# Minibinder variants against a CdiI immunity protein

The target is a CdiI immunity protein domain-containing protein from Burkholderiales.

Target sequence: MQVFPDYISKLNYYLHVMSDDGLDDFYINDLGCRAKLFDAMKADFDRFGAESQQRTLDAIEFILSSGDIEKYWRAVVPHEVPLDEVEDKPDYLRSLYEKLAGRAPSPRNFGSDVEIVYGRHSIDARR

Starting minibinder, 67 residues: RKYRRTESEHHRQIIDNLKDTVRLYDTPADLRELYQRALAIYELVSGELREAVEEVMEDIEERIRRL

Predicted structure:
Amino acid sequence: MQVFPDYISKLNYYLHVMSDDGLDDFYINDLGCRAKLFDAMKADFDRFGAESQQRTLDAIEFILSSGDIEKYWRAVVPHEVPLDEVEDKPDYLRSLYEKLAGRAPSPRNFGSDVEIVYGRHSIDARR
Amino acid sequence: RKYRRTESEHHRQIIDNLKDTVRLYDTPADLRELYQRALAIYELVSGELREAVEEVMEDIEERIRRL
Repeated sequence: MQVFPDYISKLNYYLHVMSDDGLDDFYINDLGCRAKLFDAMKADFDRFGAESQQRTLDAIEFILSSGDIEKYWRAVVPHEVPLDEVEDKPDYLRSLYEKLAGRAPSPRNFGSDVEIVYGRHSIDARR
Repeated sequence: RKYRRTESEHHRQIIDNLKDTVRLYDTPADLRELYQRALAIYELVSGELREAVEEVMEDIEERIRRL
């Protein structure tokens, strides 16, 4: 099974487009700010094709089940945007999953047969 | 603490995000939304960054033609 963490990162247009002035009033651990971010991420997610949506959800479930959330965190929240650190990273991902899918994520063992695909590769919905 | 990027580096990251996103959207209506995002950054940039945005806009138009 292939997992593509970078599908999650493509939901972050809202964060990438923010100017420094906008970021002065944005706090990722504030529930109001997070709700606005998650609404924007859901809007972008809804524009993905079905395969891309499934890859996004699989990546979130994989990261939650991995036991090493910090290893993959760069795909979830961009380091390039000056944000305060997310206080409860598993809760962030669970809440994001619930927002995107309309259901709770299922913790599962992905096994040893997982290939993680990284990088700034061109993302192809046909894959 | 991360280094802050220059405005040009920040704009290039936005443009790269848009370019990667073109292949994720499946309908002309959604691709037109992406085109509006590209137009917004187009108005803020010049030189090489402007050329990069033009390439994104061309990619969007090409994808719409194929749908």

The site is mostly helical. It includes the target's K10, Y13, H16 and V17, an acidic stretch at D20, D21 and D24, a patch around D44, R47 and F48, the loop bearing E80 and P82, and I123. All structures and binding effects here are inferred by computation, not observed in experiments. Each candidate is made from and compared with the running best, initially the starting design.

## 1. Positions 30 and 37

The binder's mutations are D to L at position 30 and R to V at position 37, both in its second helix. D30 rests against target R47; R37 lies on target Y13 and forms a salt bridge with target D44, close to the like-charged R47.

The pair is expected to hurt. The candidate cannot be placed reliably, but losing the salt bridge is a plausible cause.

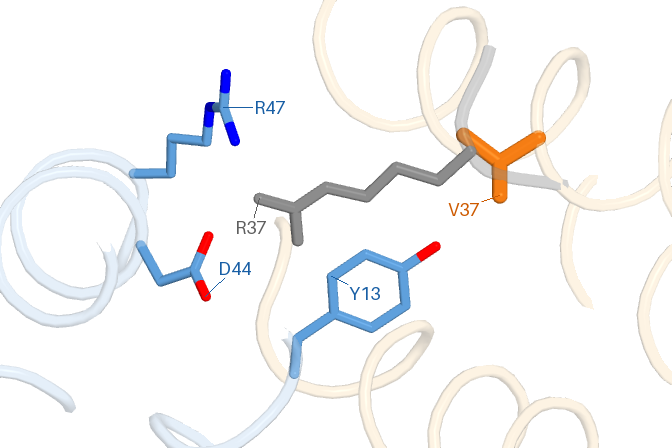
R to V at binder position 37, with the old side chain gray, the new one orange, and target Y13, D44 and R47 blue. Only one of the repeated predictions is pictured each time, with dashes for its possible hydrogen bonds; the description keeps to bonds found in a majority of the models.

## 2. Positions 25 and 37

Y to R at position 25 accompanies R to I at position 37. Binder Y25, in the loop between the first two helices, contacts target R47 and F48; R37 pairs with target D44.

Predicted affinity falls sharply, and the binding geometry is uncertain. Possibly, positive charge near target R47 compounds the missing salt bridge.

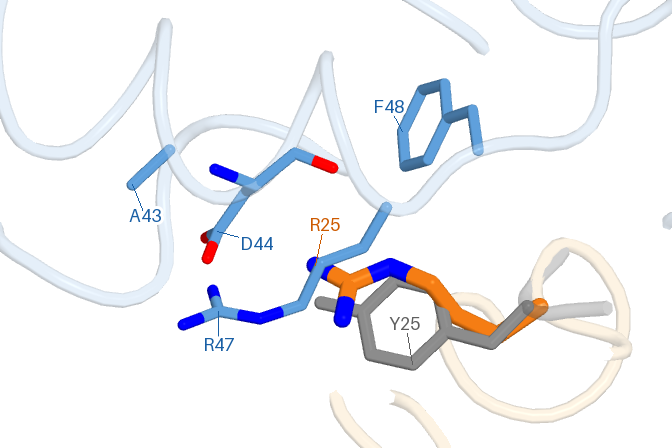
Y to R at position 25, overlaid on the earlier pose, with target A43, D44, R47 and F48.

## 3. Positions 25 and 37

Y to E at position 25 and R to W at position 37 replace the same partners of target F48 and D44.

This candidate comes out far behind in the prediction, with no dependable placement. Glutamate could complement target R47, but apparently cannot offset what the pair removes.

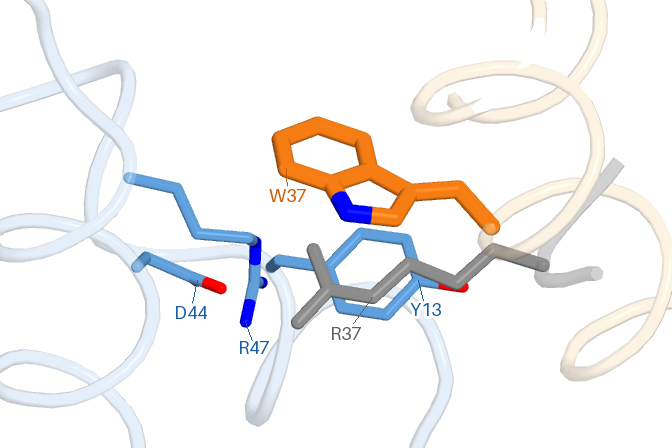
R to W at position 37, near target Y13, D44 and R47.

## 4. Positions 4 and 20

Next come R to K at position 4 and D to N at position 20. R4, in the binder's N-terminal loop, grazes target D20. The binder's own D20, in its first helix, forms a salt bridge with target K10.

Predicted affinity is about unchanged, so the running best stays. K4 remains peripheral, N20 has no steady partner, and binder L24 loses target I123. The K10 salt bridge seems dispensable.

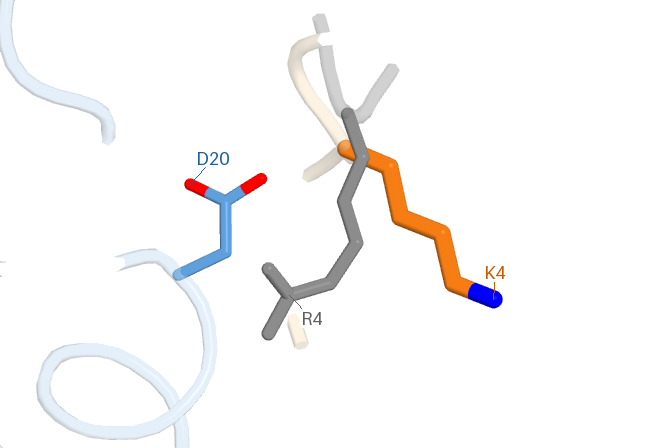
R to K at position 4 beside target D20, with the old binder overlaid on the new pose.

## 5. Positions 5 and 20

This candidate combines R to Y at position 5 with D to Q at position 20. R5 brushes target E80, while binder D20 pairs with target K10.

The prediction is roughly a tie, and neither mutation is kept. Y5 lies along target E80, V81 and P82; Q20 hydrogen-bonds to target K10 and reaches I123. Added contacts need not improve a design.

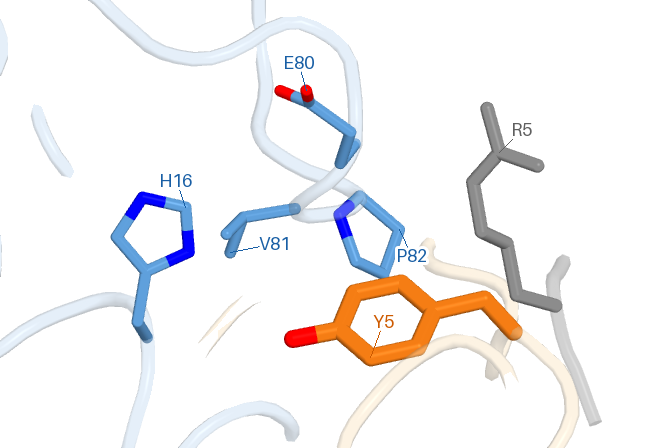
R to Y at position 5, with target H16, E80, V81 and P82.

## 6. Positions 5 and 20

R to L at position 5 and D to P at position 20 again replace the neighbors of target E80 and K10.

Predicted affinity falls, and no clear pose emerges. Since position 20 tolerates asparagine and glutamine, proline may be disturbing the helix, although leucine could contribute.

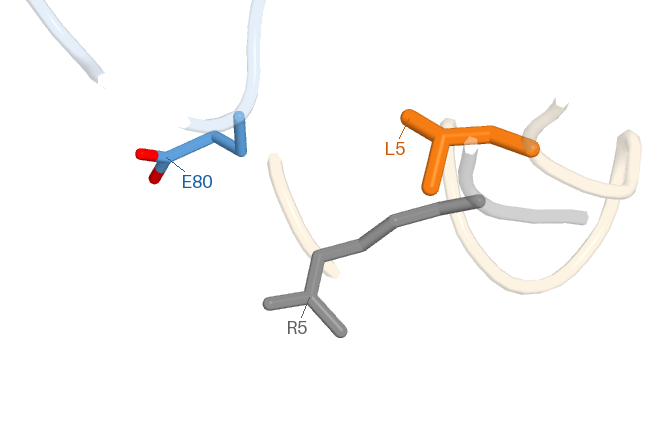
R to L at position 5, near target E80.

## 7. Positions 25 and 37

Y to K at position 25 replaces the ring against target R47 and F48, and R to W at position 37 replaces the partner of target D44.

Together they are expected to hurt greatly. Placement is unreliable, but lost aromatic packing and lost charge pairing are both suspects.

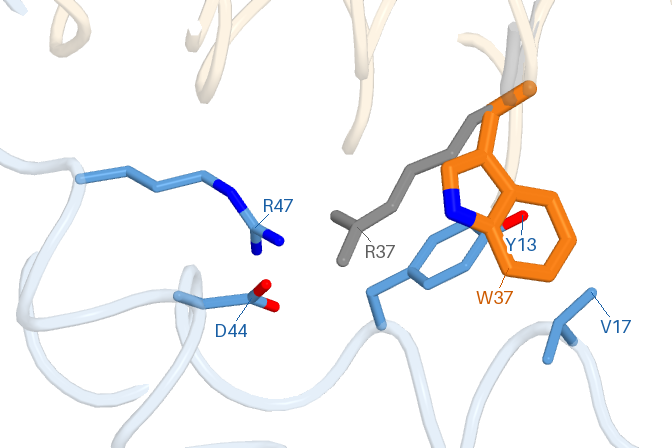
R to W at position 37, overlaid on the earlier pose, with target Y13, V17, D44 and R47.

## 8. Positions 23 and 33

The mutations are R to P at position 23 and E to V at position 33. R23, near the end of the binder's first helix, skims target I123, D124 and A125. E33, in the second, hardly reaches target R47.

Predicted affinity rises sharply, making this the running best. P23 settles against target I123 and V33 against R47, while binder R4 and D26 gain packing with target D20 and G49, respectively. Compact nonpolar side chains may fit better here than long charged ones, though neither mutation is tested alone.

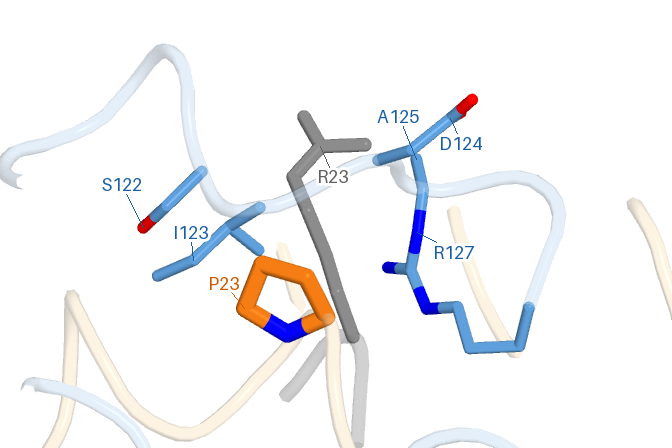
R to P at position 23, with target S122, I123, D124, A125 and R127.

## 9. Position 17

N to H at position 17 changes a first-helix residue lying against target Y13 and H16.

The candidate comes out far ahead in the prediction and becomes the running best. H17 keeps those neighbors, adds target K10 and N12, and hydrogen-bonds to the Y13 backbone. Its ring probably fills this surface better while supplying a well-placed polar group.

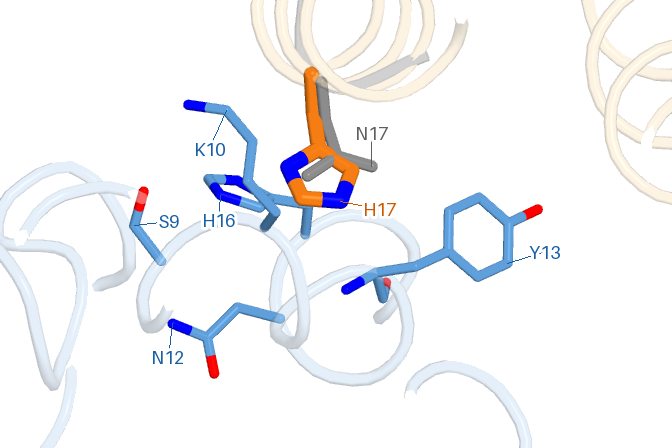
N to H at position 17, with target S9, K10, N12, Y13 and H16.

## 10. Positions 30 and 37

D to Q at position 30 comes with R to I at position 37. D30 touches target R47, and R37 engages target Y13 and D44.

The result is a large fall in predicted affinity. Q30 still meets target R47, but binder V33 no longer does. I37 scarcely reaches target Y13 and cannot form the salt bridge, making it the likelier cause.

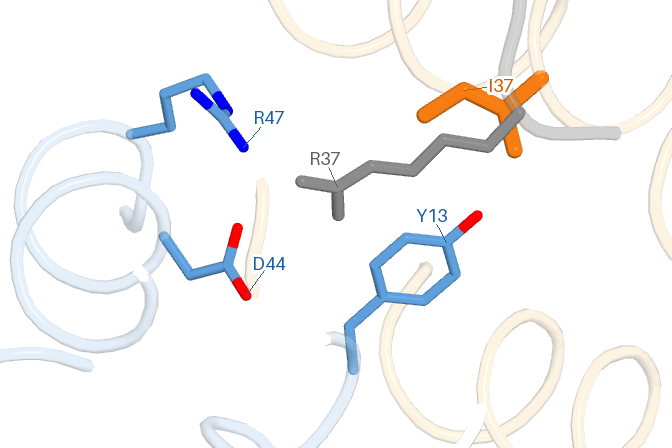
R to I at position 37, beside target Y13, D44 and R47.

## 11. Positions 3 and 17

Y to G at position 3 replaces a ring resting on target P82. H to N at position 17 replaces the ring against target K10, N12, Y13 and H16.

In the prediction, this pair comes out far behind. G3 only grazes target P82, which binder K2 now contacts, and N17 retains just target Y13 and H16. Given candidate 9, losing histidine probably explains much of the drop.

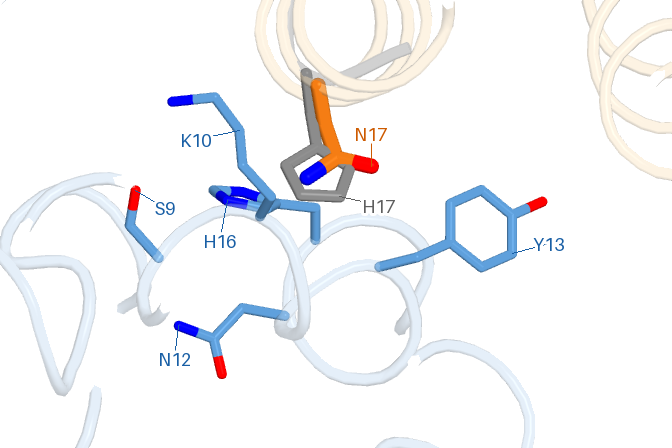
H to N at position 17, with target S9, K10, N12, Y13 and H16.

## 12. Positions 4 and 37

Here R to N at position 4 joins R to W at position 37. In the running best, R4 forms salt bridges with target D21 and D24, and R37 with target D44.

The change is expected to hurt badly, and the pose is unresolved. Neither replacement is positive, which likely suits these acidic patches poorly.

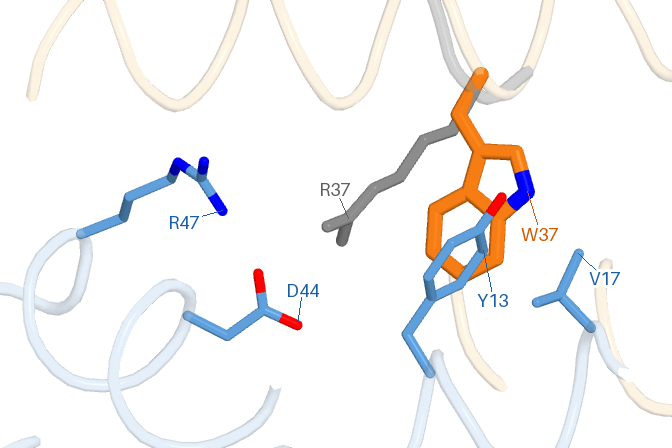
R to W at position 37, superimposed on the earlier pose, with target Y13, V17, D44 and R47.

## 13. Position 36

Q to A at position 36 shortens a second-helix residue with no consistent target contact.

Predicted affinity holds about level, and the mutation is not kept. Alanine also finds no steady partner, suggesting this position matters little to the interface.

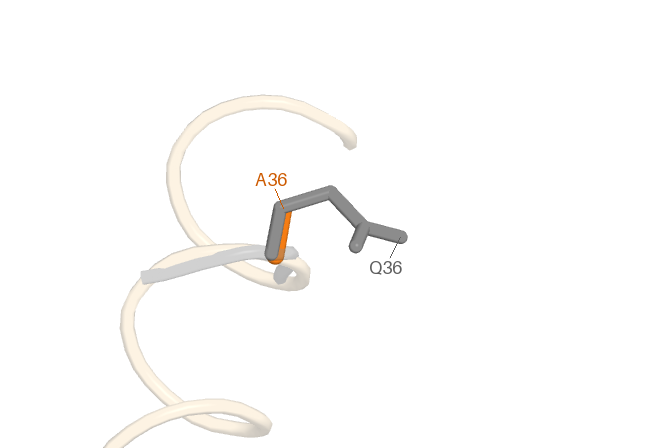
Q to A at position 36, with no target residue near enough to draw.

## 14. Position 20

D to V at position 20 replaces a residue leaning on target K10.

The candidate roughly ties in the prediction, leaving the running best in place. V20 touches target K10 and I123, again suggesting that negative charge is unnecessary here.

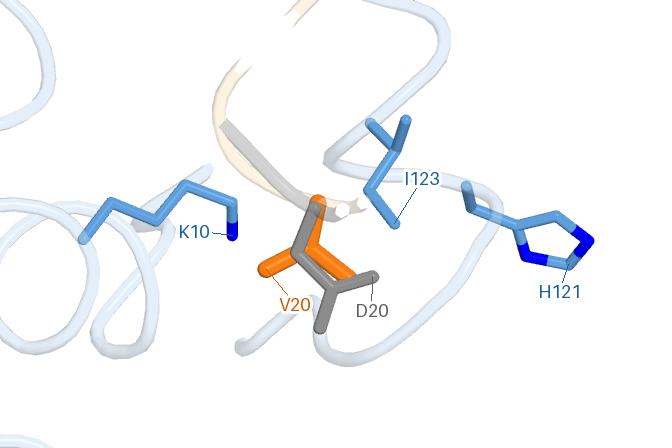
D to V at position 20, with target K10, H121 and I123.

## 15. Positions 3 and 21

Y to M at position 3 is paired with T to Y at position 21. Y3 contacts target P82; T21, in the first helix, contacts target K10.

This candidate comes out behind in the prediction. M3 makes only glancing contacts, while Y21 reaches target D6, S9 and K10 and hydrogen-bonds to R120. The binder shifts, losing the hydrogen bond from its H17 to target Y13 and the salt bridge from its R1 to target D24. Tyrosine's bulk may displace it.

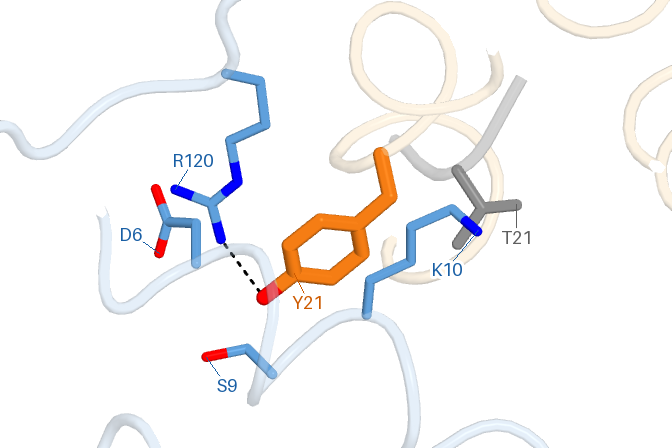
T to Y at position 21, with target D6, S9, K10 and R120.

## 16. Positions 21 and 23

The mutations are T to W at position 21 and P to V at position 23. T21 touches target K10, while P23 has no steady partner in this comparison.

Predicted affinity falls steeply. W21 spreads over target S9, K10, Y13 and H16, and V23 meets target I123. The pose shifts: binder H17 gains a hydrogen bond to target E80 but loses K10, N12 and its bond to Y13. Tryptophan may be competing for histidine's space.

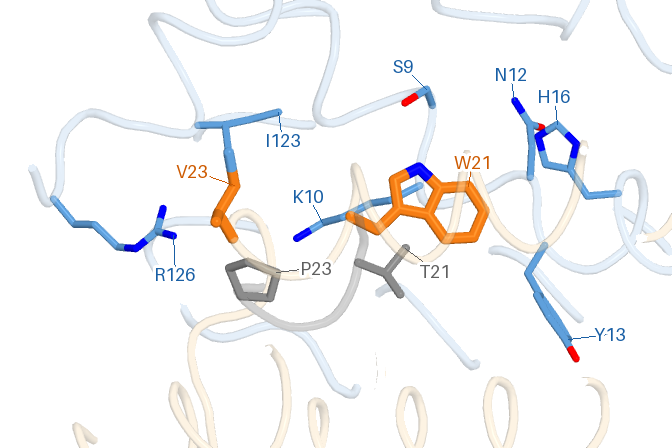
T to W at position 21 and P to V at position 23, with target residues including K10, Y13, H16 and I123.

## 17. Positions 19 and 30

K to R at position 19 accompanies D to S at position 30. K19, in the first helix, has no lasting target contact; D30 sits against target R47.

The pair is expected to help and is carried forward. R19 finds no steady partner, S30 still touches target R47, and binder D26 loses target G49. These contacts do not explain the gain.

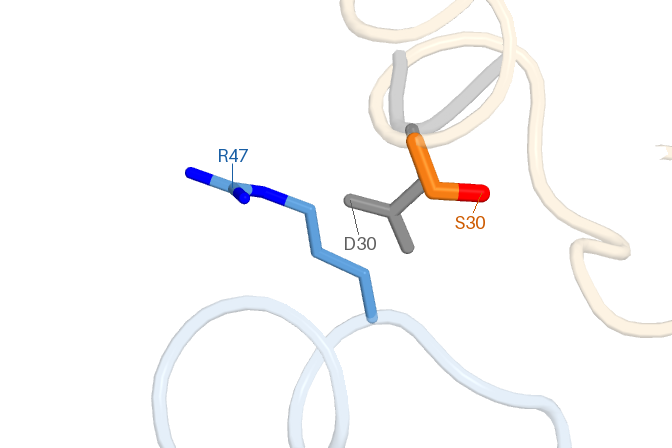
D to S at position 30, beside target R47.

## What this target wants from a binder

Candidate 17 is the overall best, far ahead of the start in the prediction. It carries H17, R19, P23, S30 and V33.

Final sequence: RKYRRTESEHHRQIIDHLRDTVPLYDTPASLRVLYQRALAIYELVSGELREAVEEVMEDIEERIRRL

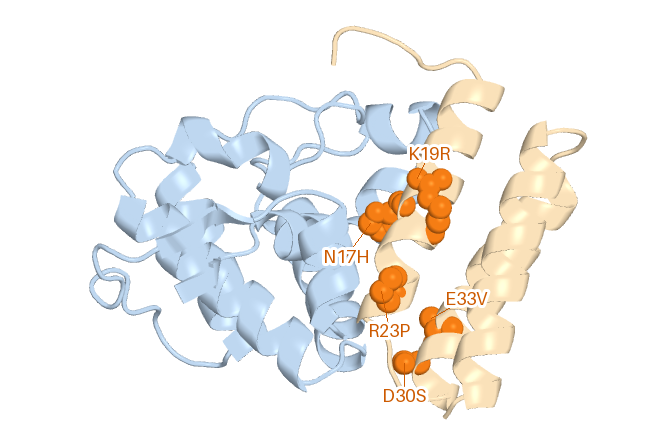
The final complex, with the target pale blue, the binder pale orange, and side chains that differ from the start as orange spheres.

The predictions most clearly favor histidine over asparagine at binder position 17, nestled against target K10, N12, Y13 and H16. They also favor arginine at 37, spanning target Y13 and D44: every candidate replacing it falls behind, although each carries another mutation. Compact nonpolar P23 and V33 are favored as a pair, as are R19 and S30.

In the modelled interface, binder R1, R4 and R5 supply positive charge to the target's acidic stretch, and Y3 covers target P82. Binder H10 and Q13 hydrogen-bond to the target's backbone, while I14, L18, L24 and Y25 provide nonpolar packing around target V17, Y13 and F48. Their individual contributions are not isolated.

Binder position 36 tolerates alanine, and position 20 accepts asparagine, glutamine or valine. On the evidence of paired mutations, the predictions favor avoiding proline at 20, large aromatics at 21 and, less certainly, charged residues at 25. Above all, they favor preserving the contacts of H17 and R37 over adding contacts that shift the binder.